The target is a phage tail protein from Chromobacterium. The site is a patch of loops and short stretches of helix and strand, where exposed prolines lie among charged side chains.

Target sequence: MKRRTQIQQAIADVIRPLLSPDVLFSLDREEGYEADHLPAVNLCRLSDKPVEAVNHDAALQMRRQLVLSLDLYAEGDARYALLDDIEQGITQALLTREPLGLGGAETISMGEAVFDQETLIAVVCASRIPITIDYTITF

Starting minibinder sequence: MFSGRNIPEDYRRAREETRRGYEEDMARAAAAGDRVKMQLVFERYEAIFDQLRREYPEAKRRAAQ

Backbone model:
Amino acid sequence: MKRRTQIQQAIADVIRPLLSPDVLFSLDREEGYEADHLPAVNLCRLSDKPVEAVNHDAALQMRRQLVLSLDLYAEGDARYALLDDIEQGITQALLTREPLGLGGAETISMGEAVFDQETLIAVVCASRIPITIDYTITF
Amino acid sequence: MFSGRNIPEDYRRAREETRRGYEEDMARAAAAGDRVKMQLVFERYEAIFDQLRREYPEAKRRAAQ
């Protein structure tokens, strides 16, 4: 679905310039991270569900809810401060009234940050934050 | 899953020096109000950091042999 991909890319285009160039930024990364990849940010898809549909003779219009996962990874003594700084910057940018520049009626919200710590040998922490985008498509 | 190894000091130092260089070049571009140069500085340093990440795993593998 082209609209969903456009929304994900538009969000990525808002996020990347906010980050230091030493941050490894990816879309839909499936590979694991090594500590020397960090800090890193990954933006990937979690779900996309129909919410409401209007059926017409000539066209079907559907409201949908896309959920993206914003995955943040940091290492070192200042890892939590770094995660907090990255999250704050992204949240502030995405909650402005015109974040996507797509001219649509997309509504963006950010959900619960869930923290995880890779515990075996490295001092690494991760945060996962859902980004919910309400949007409409016409078939 | 992350590896349990510490980042080699040489790699960490190279990244820190590169970050410092980025901050200096970006501050100059920003002081000049040159948005095109600011974008070029960002892209240049992004590529340098990408190269550092590629070179480090190979150097680490060679040292382990």
């Amino acid at each position: 679905m082209k609209r969903r991909t456009q929304i994900q890319q538009a969000i990525a285009d808002v996020i990347r310039p906010l980050l230091s160039p030493d941050v490894l930024f990816s879309l839909d990364r499936e590979e694991g991270y090594e500590a020397d990849h960090l800090p890193a940010v990954n933006l990937c898809r979690l779900s996309d569900k129909p919410v409401e549909a209007v059926n017409h003779d000539a066209a079907l219009q559907m409201r949908r809810q896309l959920v993206l996962s914003l995955d943040l990874y940091a290492e070192g003594d200042a890892r939590y401060a770094l995660l907090d700084d990255i999250e704050q910057g992204i949240t502030q940018a995405l909650l402005t009234r015109e974040p996507l520049g797509l001219g649509g009626a997309e509504t963006i919200s950010m959900g619960e940050a869930v923290f995880d710590q890779e515990t075996l040998i490295a001092v690494v922490c991760a945060s996962r934050i859902p980004i919910t985008i309400d949007y409409t498509i016409t078939f | 899953m992350f590896s349990g190894r510490n980042i080699p000091e040489d790699y960490r130092r190279a990244r820190e020096e590169t970050r410092r260089g980025y901050e200096e070049d970006m501050a100059r571009a920003a002081a000049a109000g040159d948005r095109v140069k600011m974008q070029l500085v960002f892209e240049r340093y992004e590529a340098i950091f990408d190269q550092l990440r590629r070179e480090y795993p190979e150097a680490k593998r060679r040292a382990a042999q």

The minibinder meets the site with two helices. On the first, Y11 and R15 contact the target's D36 and D22, respectively. On the second, F42, Y45 and F49 gather around the target's P21. All structures here are modeled, so every effect on binding is a prediction, not a measurement.

Each candidate changes the best binder so far, called the parent, and is compared with it.

## Candidate 1: I7W, F42N

I7 on the binder's first helix rests against target A35, and F42 on the second lies on target R16 and P21. With I7W and F42N in place, the binder is predicted to underperform the parent by a wide margin. No reliable pose emerges. Losing the aromatic cover over the proline is a plausible cause, though the bulky tryptophan could also contribute.

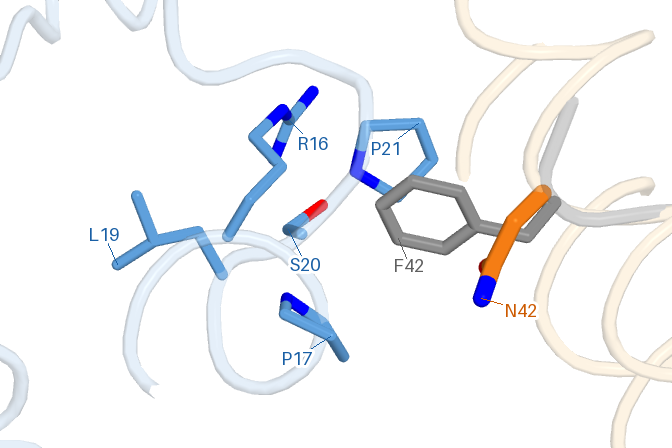
F42N beside target R16, P17 and L19 to P21, with the old side chain gray, the new one orange and target residues blue. In every panel, a dashed line is a polar contact in that particular model; only those that persist from model to model count as bonds in the text.

## Candidate 2: F42L, E46Q

These changes replace the same phenylalanine and E46, which sits a helical turn away and forms a salt bridge with target R16. The variant is predicted to be affinity-lowering, and its placement is uncertain. Leucine offers less flat surface and glutamine has no charge, so either could loosen the hold on the arginine.

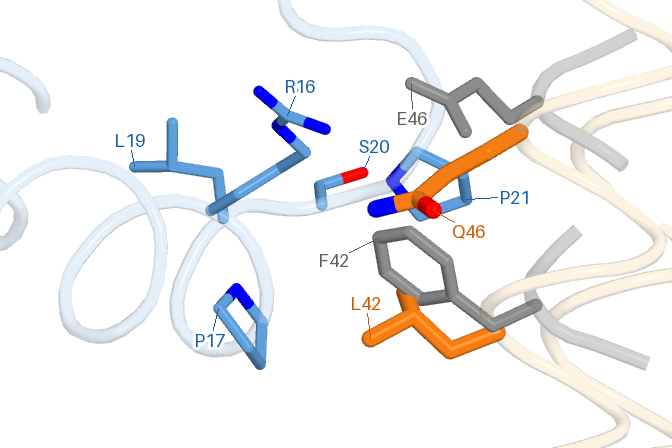
F42L and E46Q near target R16, P17 and L19 to P21.

## Candidate 3: E46D

Here only the binder's salt-bridge partner for target R16 changes. The modeled interface is likely worse than the parent's, and no dependable pose is found. Aspartate keeps the charge but is one carbon shorter, which suggests that reach matters here.

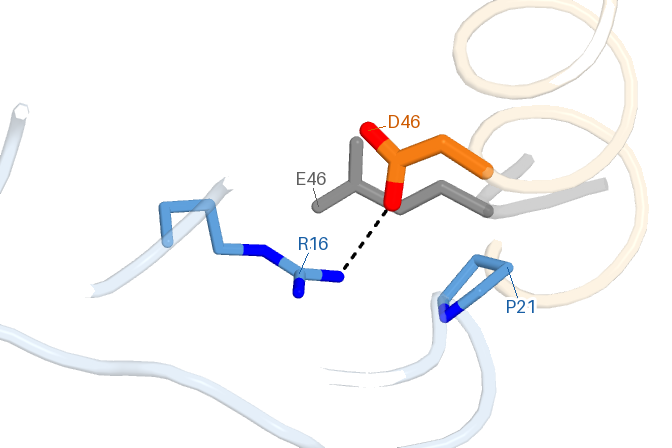
E46D with target R16 and P21.

## Candidate 4: E46M, Y56R, P57S

In the parent, E46 pairs with target R16. Farther along the second helix, Y56 leans on target D36 and P57 just grazes it. With all three changes, the binder is predicted to outbind the parent by a large margin, and it becomes the new parent.

The pose shifts. M46 lies against target R16, R56 forms salt bridges with target E34 and D36, and S57 makes no lasting contact. Binder K60 now pairs with target E34, and R15 hydrogen-bonds to the backbone of target D36. Binder Y11 loses its own bond to that backbone, and R19 loses its salt bridge with target D22.

Positive charge plausibly suits this acidic patch, and removing a proline may relax the helix, but no single change can be credited.

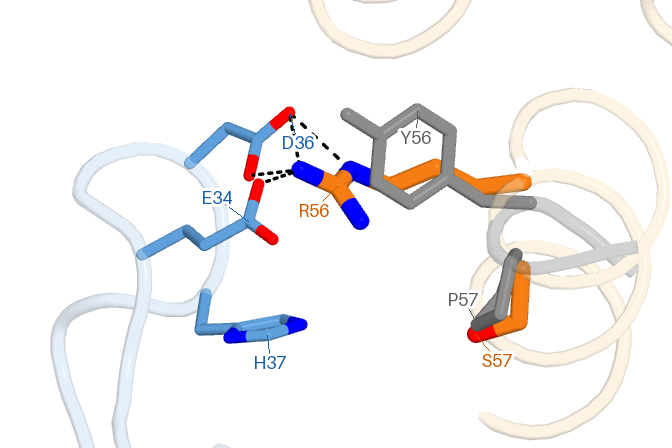
Y56R and P57S near target E34, D36 and H37, with the old binder laid onto the new pose.

## Candidate 5: F42W, M46E

F42 now covers target R16, P17 and P21, while M46 touches target R16. The variant is predicted to be affinity-enhancing, and both changes carry forward.

W42 keeps those contacts and adds a hydrogen bond to the backbone of target L19, something an indole NH can do and a phenyl ring cannot. E46 lies along target R16 and restores the salt bridge, and binder R15 settles against target D22. Both changes add a polar interaction without giving up packing, so either may account for the gain.

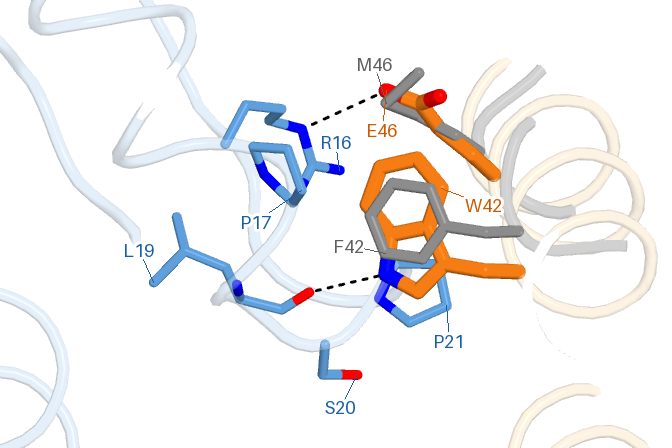
F42W and M46E beside target R16, P17 and L19 to P21.

## Candidate 6: E46D, R53F, R56N

All three changes lie on the second helix. E46 pairs with target R16, R53 bonds to the backbone of target D22 and touches L24, and R56 pairs with target E34 and D36. The modeled interface is likely much worse than the parent's.

In a shifted pose, D46 touches target P21 instead of R16, F53 rests on target H37, and N56 hydrogen-bonds to target D36. Binder R12 and K60 find new salt bridges, but W42 and Y45 each lose a proline contact. The new pairings apparently cannot replace the old network.

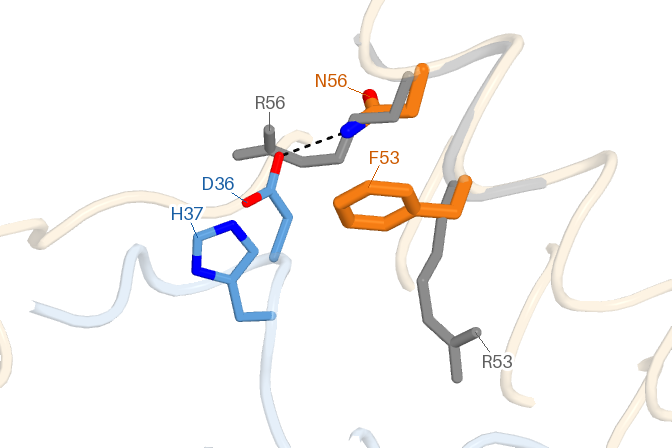
R53F and R56N near target D36 and H37, with the old binder laid onto the new pose.

## Candidate 7: R12F

R12, on the first helix, only brushes target D36. With R12F in place, the binder is predicted to fall far short of the parent.

F12 lies against target E75 and G76, outside the main site, and the pose moves. Binder Y11 and R15 lose contacts with target D36, and W42 comes off target R16. The ring may favor a different placement at the expense of more useful contacts.

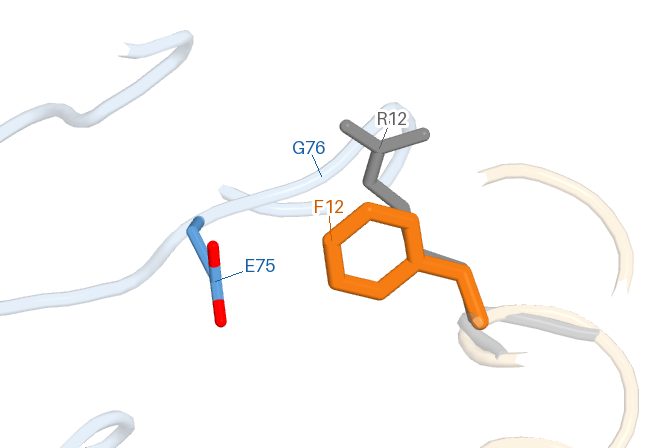
R12F with target E75 and G76, the old binder laid onto the new pose.

## Candidate 8: W42Y, E46D, R53K

W42 covers target R16, P17 and P21 and bonds to the L19 backbone. E46 pairs with target R16, and R53 reaches target D22 and L24. The variant is predicted to be strongly affinity-lowering, with no convincing pose. Each change keeps the chemical class but alters reach or hydrogen-bond geometry, and their effects cannot be separated.

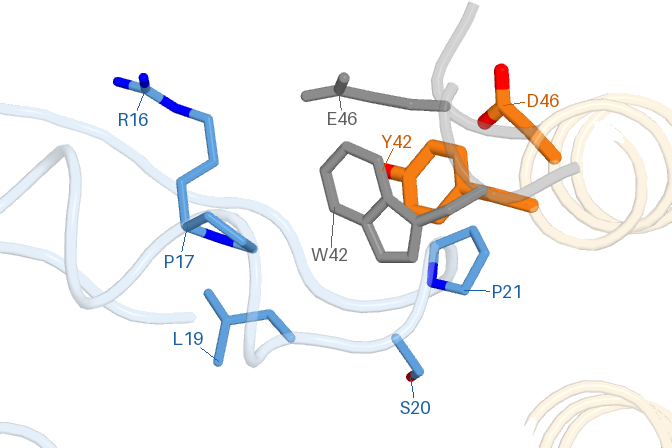
W42Y and E46D near target R16, P17 and L19 to P21.

## Candidate 9: W42L

This change alone replaces the tryptophan that spans target R16, P17, L19 and P21. The modeled interface is likely far worse than the parent's, and the binder finds no reliable placement. Hydrophobicity seems insufficient here, since leucine lacks both the broad ring and the hydrogen-bond donor.

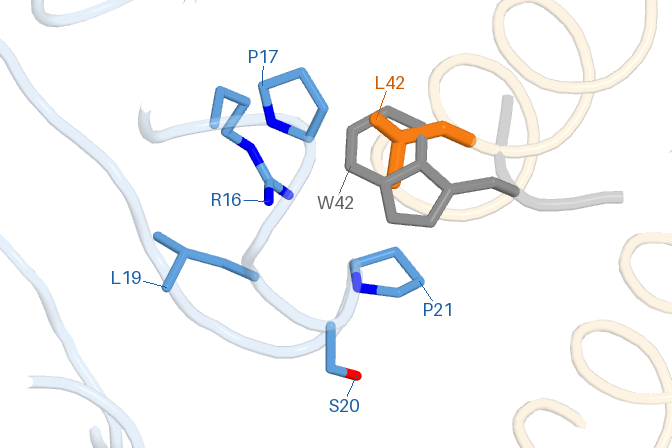
W42L beside target R16, P17 and L19 to P21.

## Candidate 10: R56H

R56, late in the second helix, lies on target D36 and forms salt bridges with it and target E34. With R56H in place, the binder is predicted to outbind the parent, and the change is kept.

H56 stays against target D36 and hydrogen-bonds to target H37. Binder Y11 and R53 now also touch that histidine, and binder R12 forms a salt bridge with target D36. The compact ring may let its neighbors close in, so position 56 need not supply the charge itself.

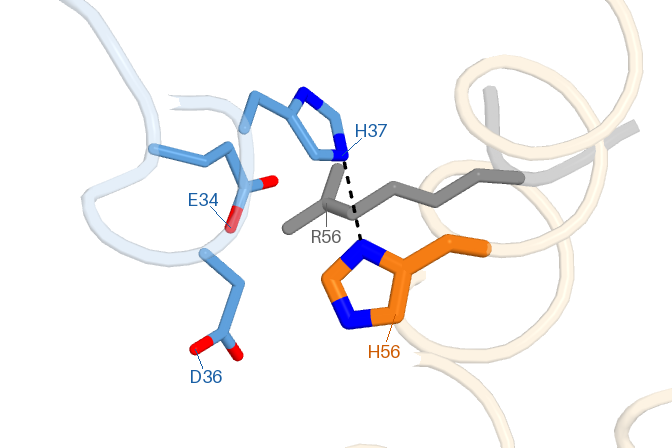
R56H with target E34, D36 and H37.

## Candidate 11: R15M, F49L

On the first helix, R15 bonds to the backbones of target D22, D36 and L38 and forms a salt bridge with D22. On the second, F49 lies over target P21 and D22. The variant is predicted to be strongly affinity-lowering, and its pose is unresolved. Methionine cannot reproduce arginine's polar network and leucine covers less surface, so either change could be responsible.

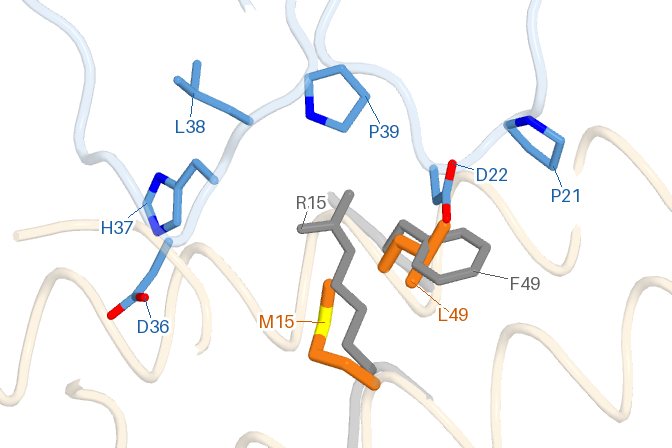
R15M and F49L near target P21, D22 and D36 to P39, with the variant laid onto the earlier design's pose.

## Candidate 12: W42L, H56Y, K60R

W42 spans target R16, P17, L19 and P21, H56 contacts target D36 and H37, and K60 pairs with target E34. The modeled interface is likely much worse than the parent's.

L42 holds only the two prolines, Y56 keeps only target D36, and R60 has no stable partner. Binder Y11 and R12 also lose contacts. W42L was costly alone in candidate 9 and may explain much of this, although both ends of the interface thin out.

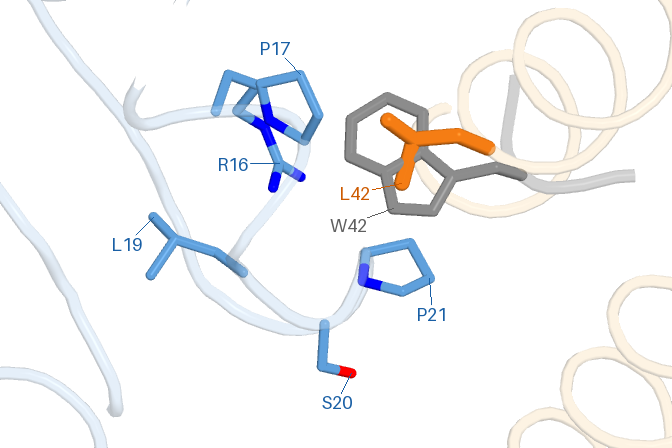
W42L near target R16, P17 and L19 to P21.

## Candidate 13: F49R

F49 sits in the middle of the binding face, against target P21 and D22. With F49R in place, the binder is predicted to underperform the parent severely, and no trustworthy pose appears. Despite the nearby aspartate, this position probably needs a nonpolar face for the proline. An arginine here could also crowd binder R15 and R53 with like charge.

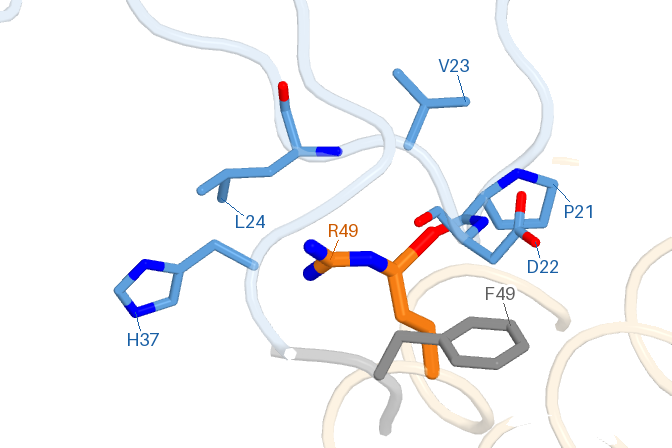
F49R with target P21 to L24 and H37.

## Candidate 14: Y11W, R15G, R53A

Y11 rests on target D36 and H37. R15 bonds to the backbones of target D22, D36 and L38, while R53 contacts target D22, L24 and H37. The variant is predicted to be sharply affinity-lowering and has no settled pose. Removing both arginines is a likely cause, but glycine may also weaken the helix, and the tryptophan is not tested alone.

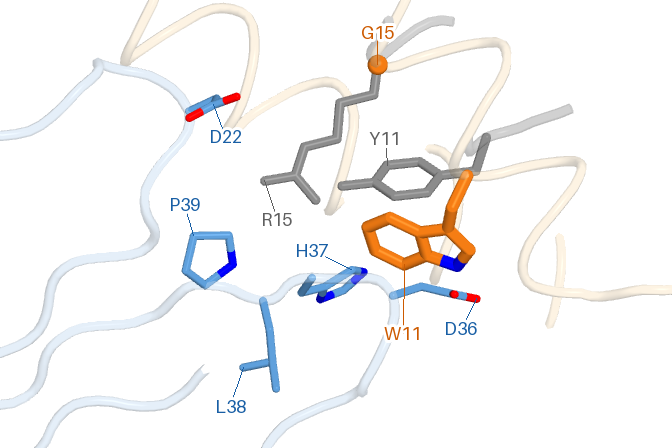
R15G and Y11W near target D22 and D36 to P39, with the variant laid onto the earlier design's pose.

## Candidate 15: E16R, R44K, H56Y

Binder E16 and R44 make no sustained contact with the target, whereas H56 touches target D36 and bonds to H37. The modeled interface is likely far worse than the parent's.

The new residues at binder positions 16 and 44 also stay clear of the target. Y56 lies on target D36 and hydrogen-bonds to it, but the bond to target H37 is gone. That loss may matter, though indirect effects of the other changes cannot be excluded.

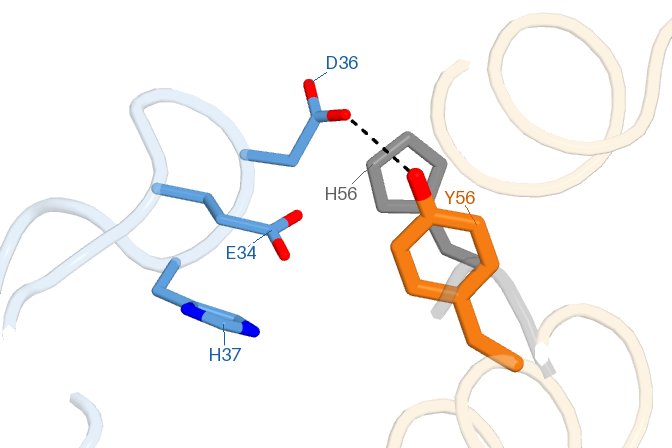
H56Y with target E34, D36 and H37.

## Candidate 16: S57H

S57, at the edge of the interface, makes only glancing contact with target E34 and H37. With S57H in place, the binder is predicted to underperform the parent by a wide margin.

H57 finds no lasting partner. Binder H56 and K60 gain interactions with target D36, while R12 and R15 lose their bonds to it and Y11 leaves target H37. The larger side chain appears to disturb its neighbors' arrangement.

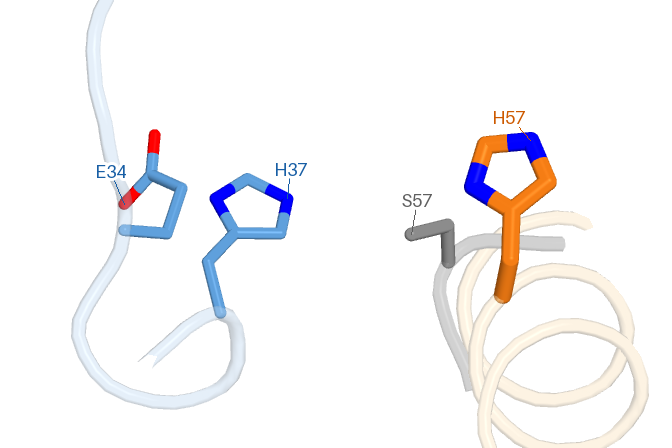
S57H beside target E34 and H37.

## What the target favors

The best design overall is candidate 10, which differs from the start by F42W, Y56H and P57S. Its modeled interface is confident, and it is predicted to bind far better than the starting binder.

Final sequence: MFSGRNIPEDYRRAREETRRGYEEDMARAAAAGDRVKMQLVWERYEAIFDQLRREHSEAKRRAAQ

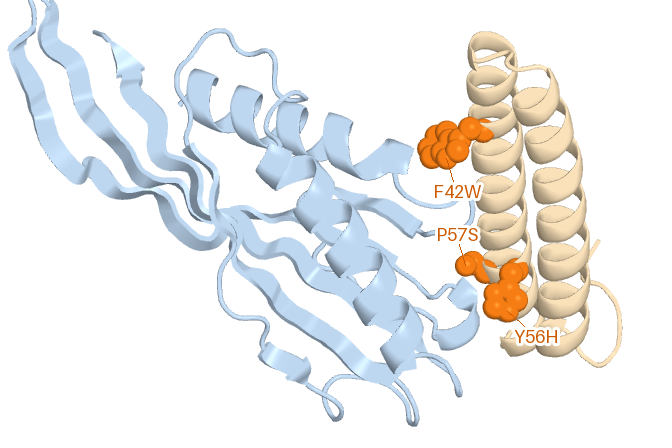
The final complex, with the target pale blue, the binder pale orange and side chains that differ from the start as orange spheres.

Around target P17 and P21, the predictions favor aromatic cover: tryptophan at binder position 42, which also bonds to the target backbone, and phenylalanine at 49, flanked by binder Y22 and Y45. Position 46 appears to need enough length to reach target R16. Glutamate supplies both length and charge, and methionine also occurs in an improved candidate.

Around target D22 and the stretch from E34 to L38, they favor binder R15 and R53 for backbone hydrogen bonds, although these are only changed in combination. Binder R12 and K60 supply salt bridges, while Y11 and H56 sit against target D36 and H37.

The predictions argue against leucine at binder position 42, aspartate at 46, arginine at 49, and bulky rings at the lightly contacting positions 12 and 57. New contacts seem to help only when the existing ones around the target's prolines and D36 largely survive.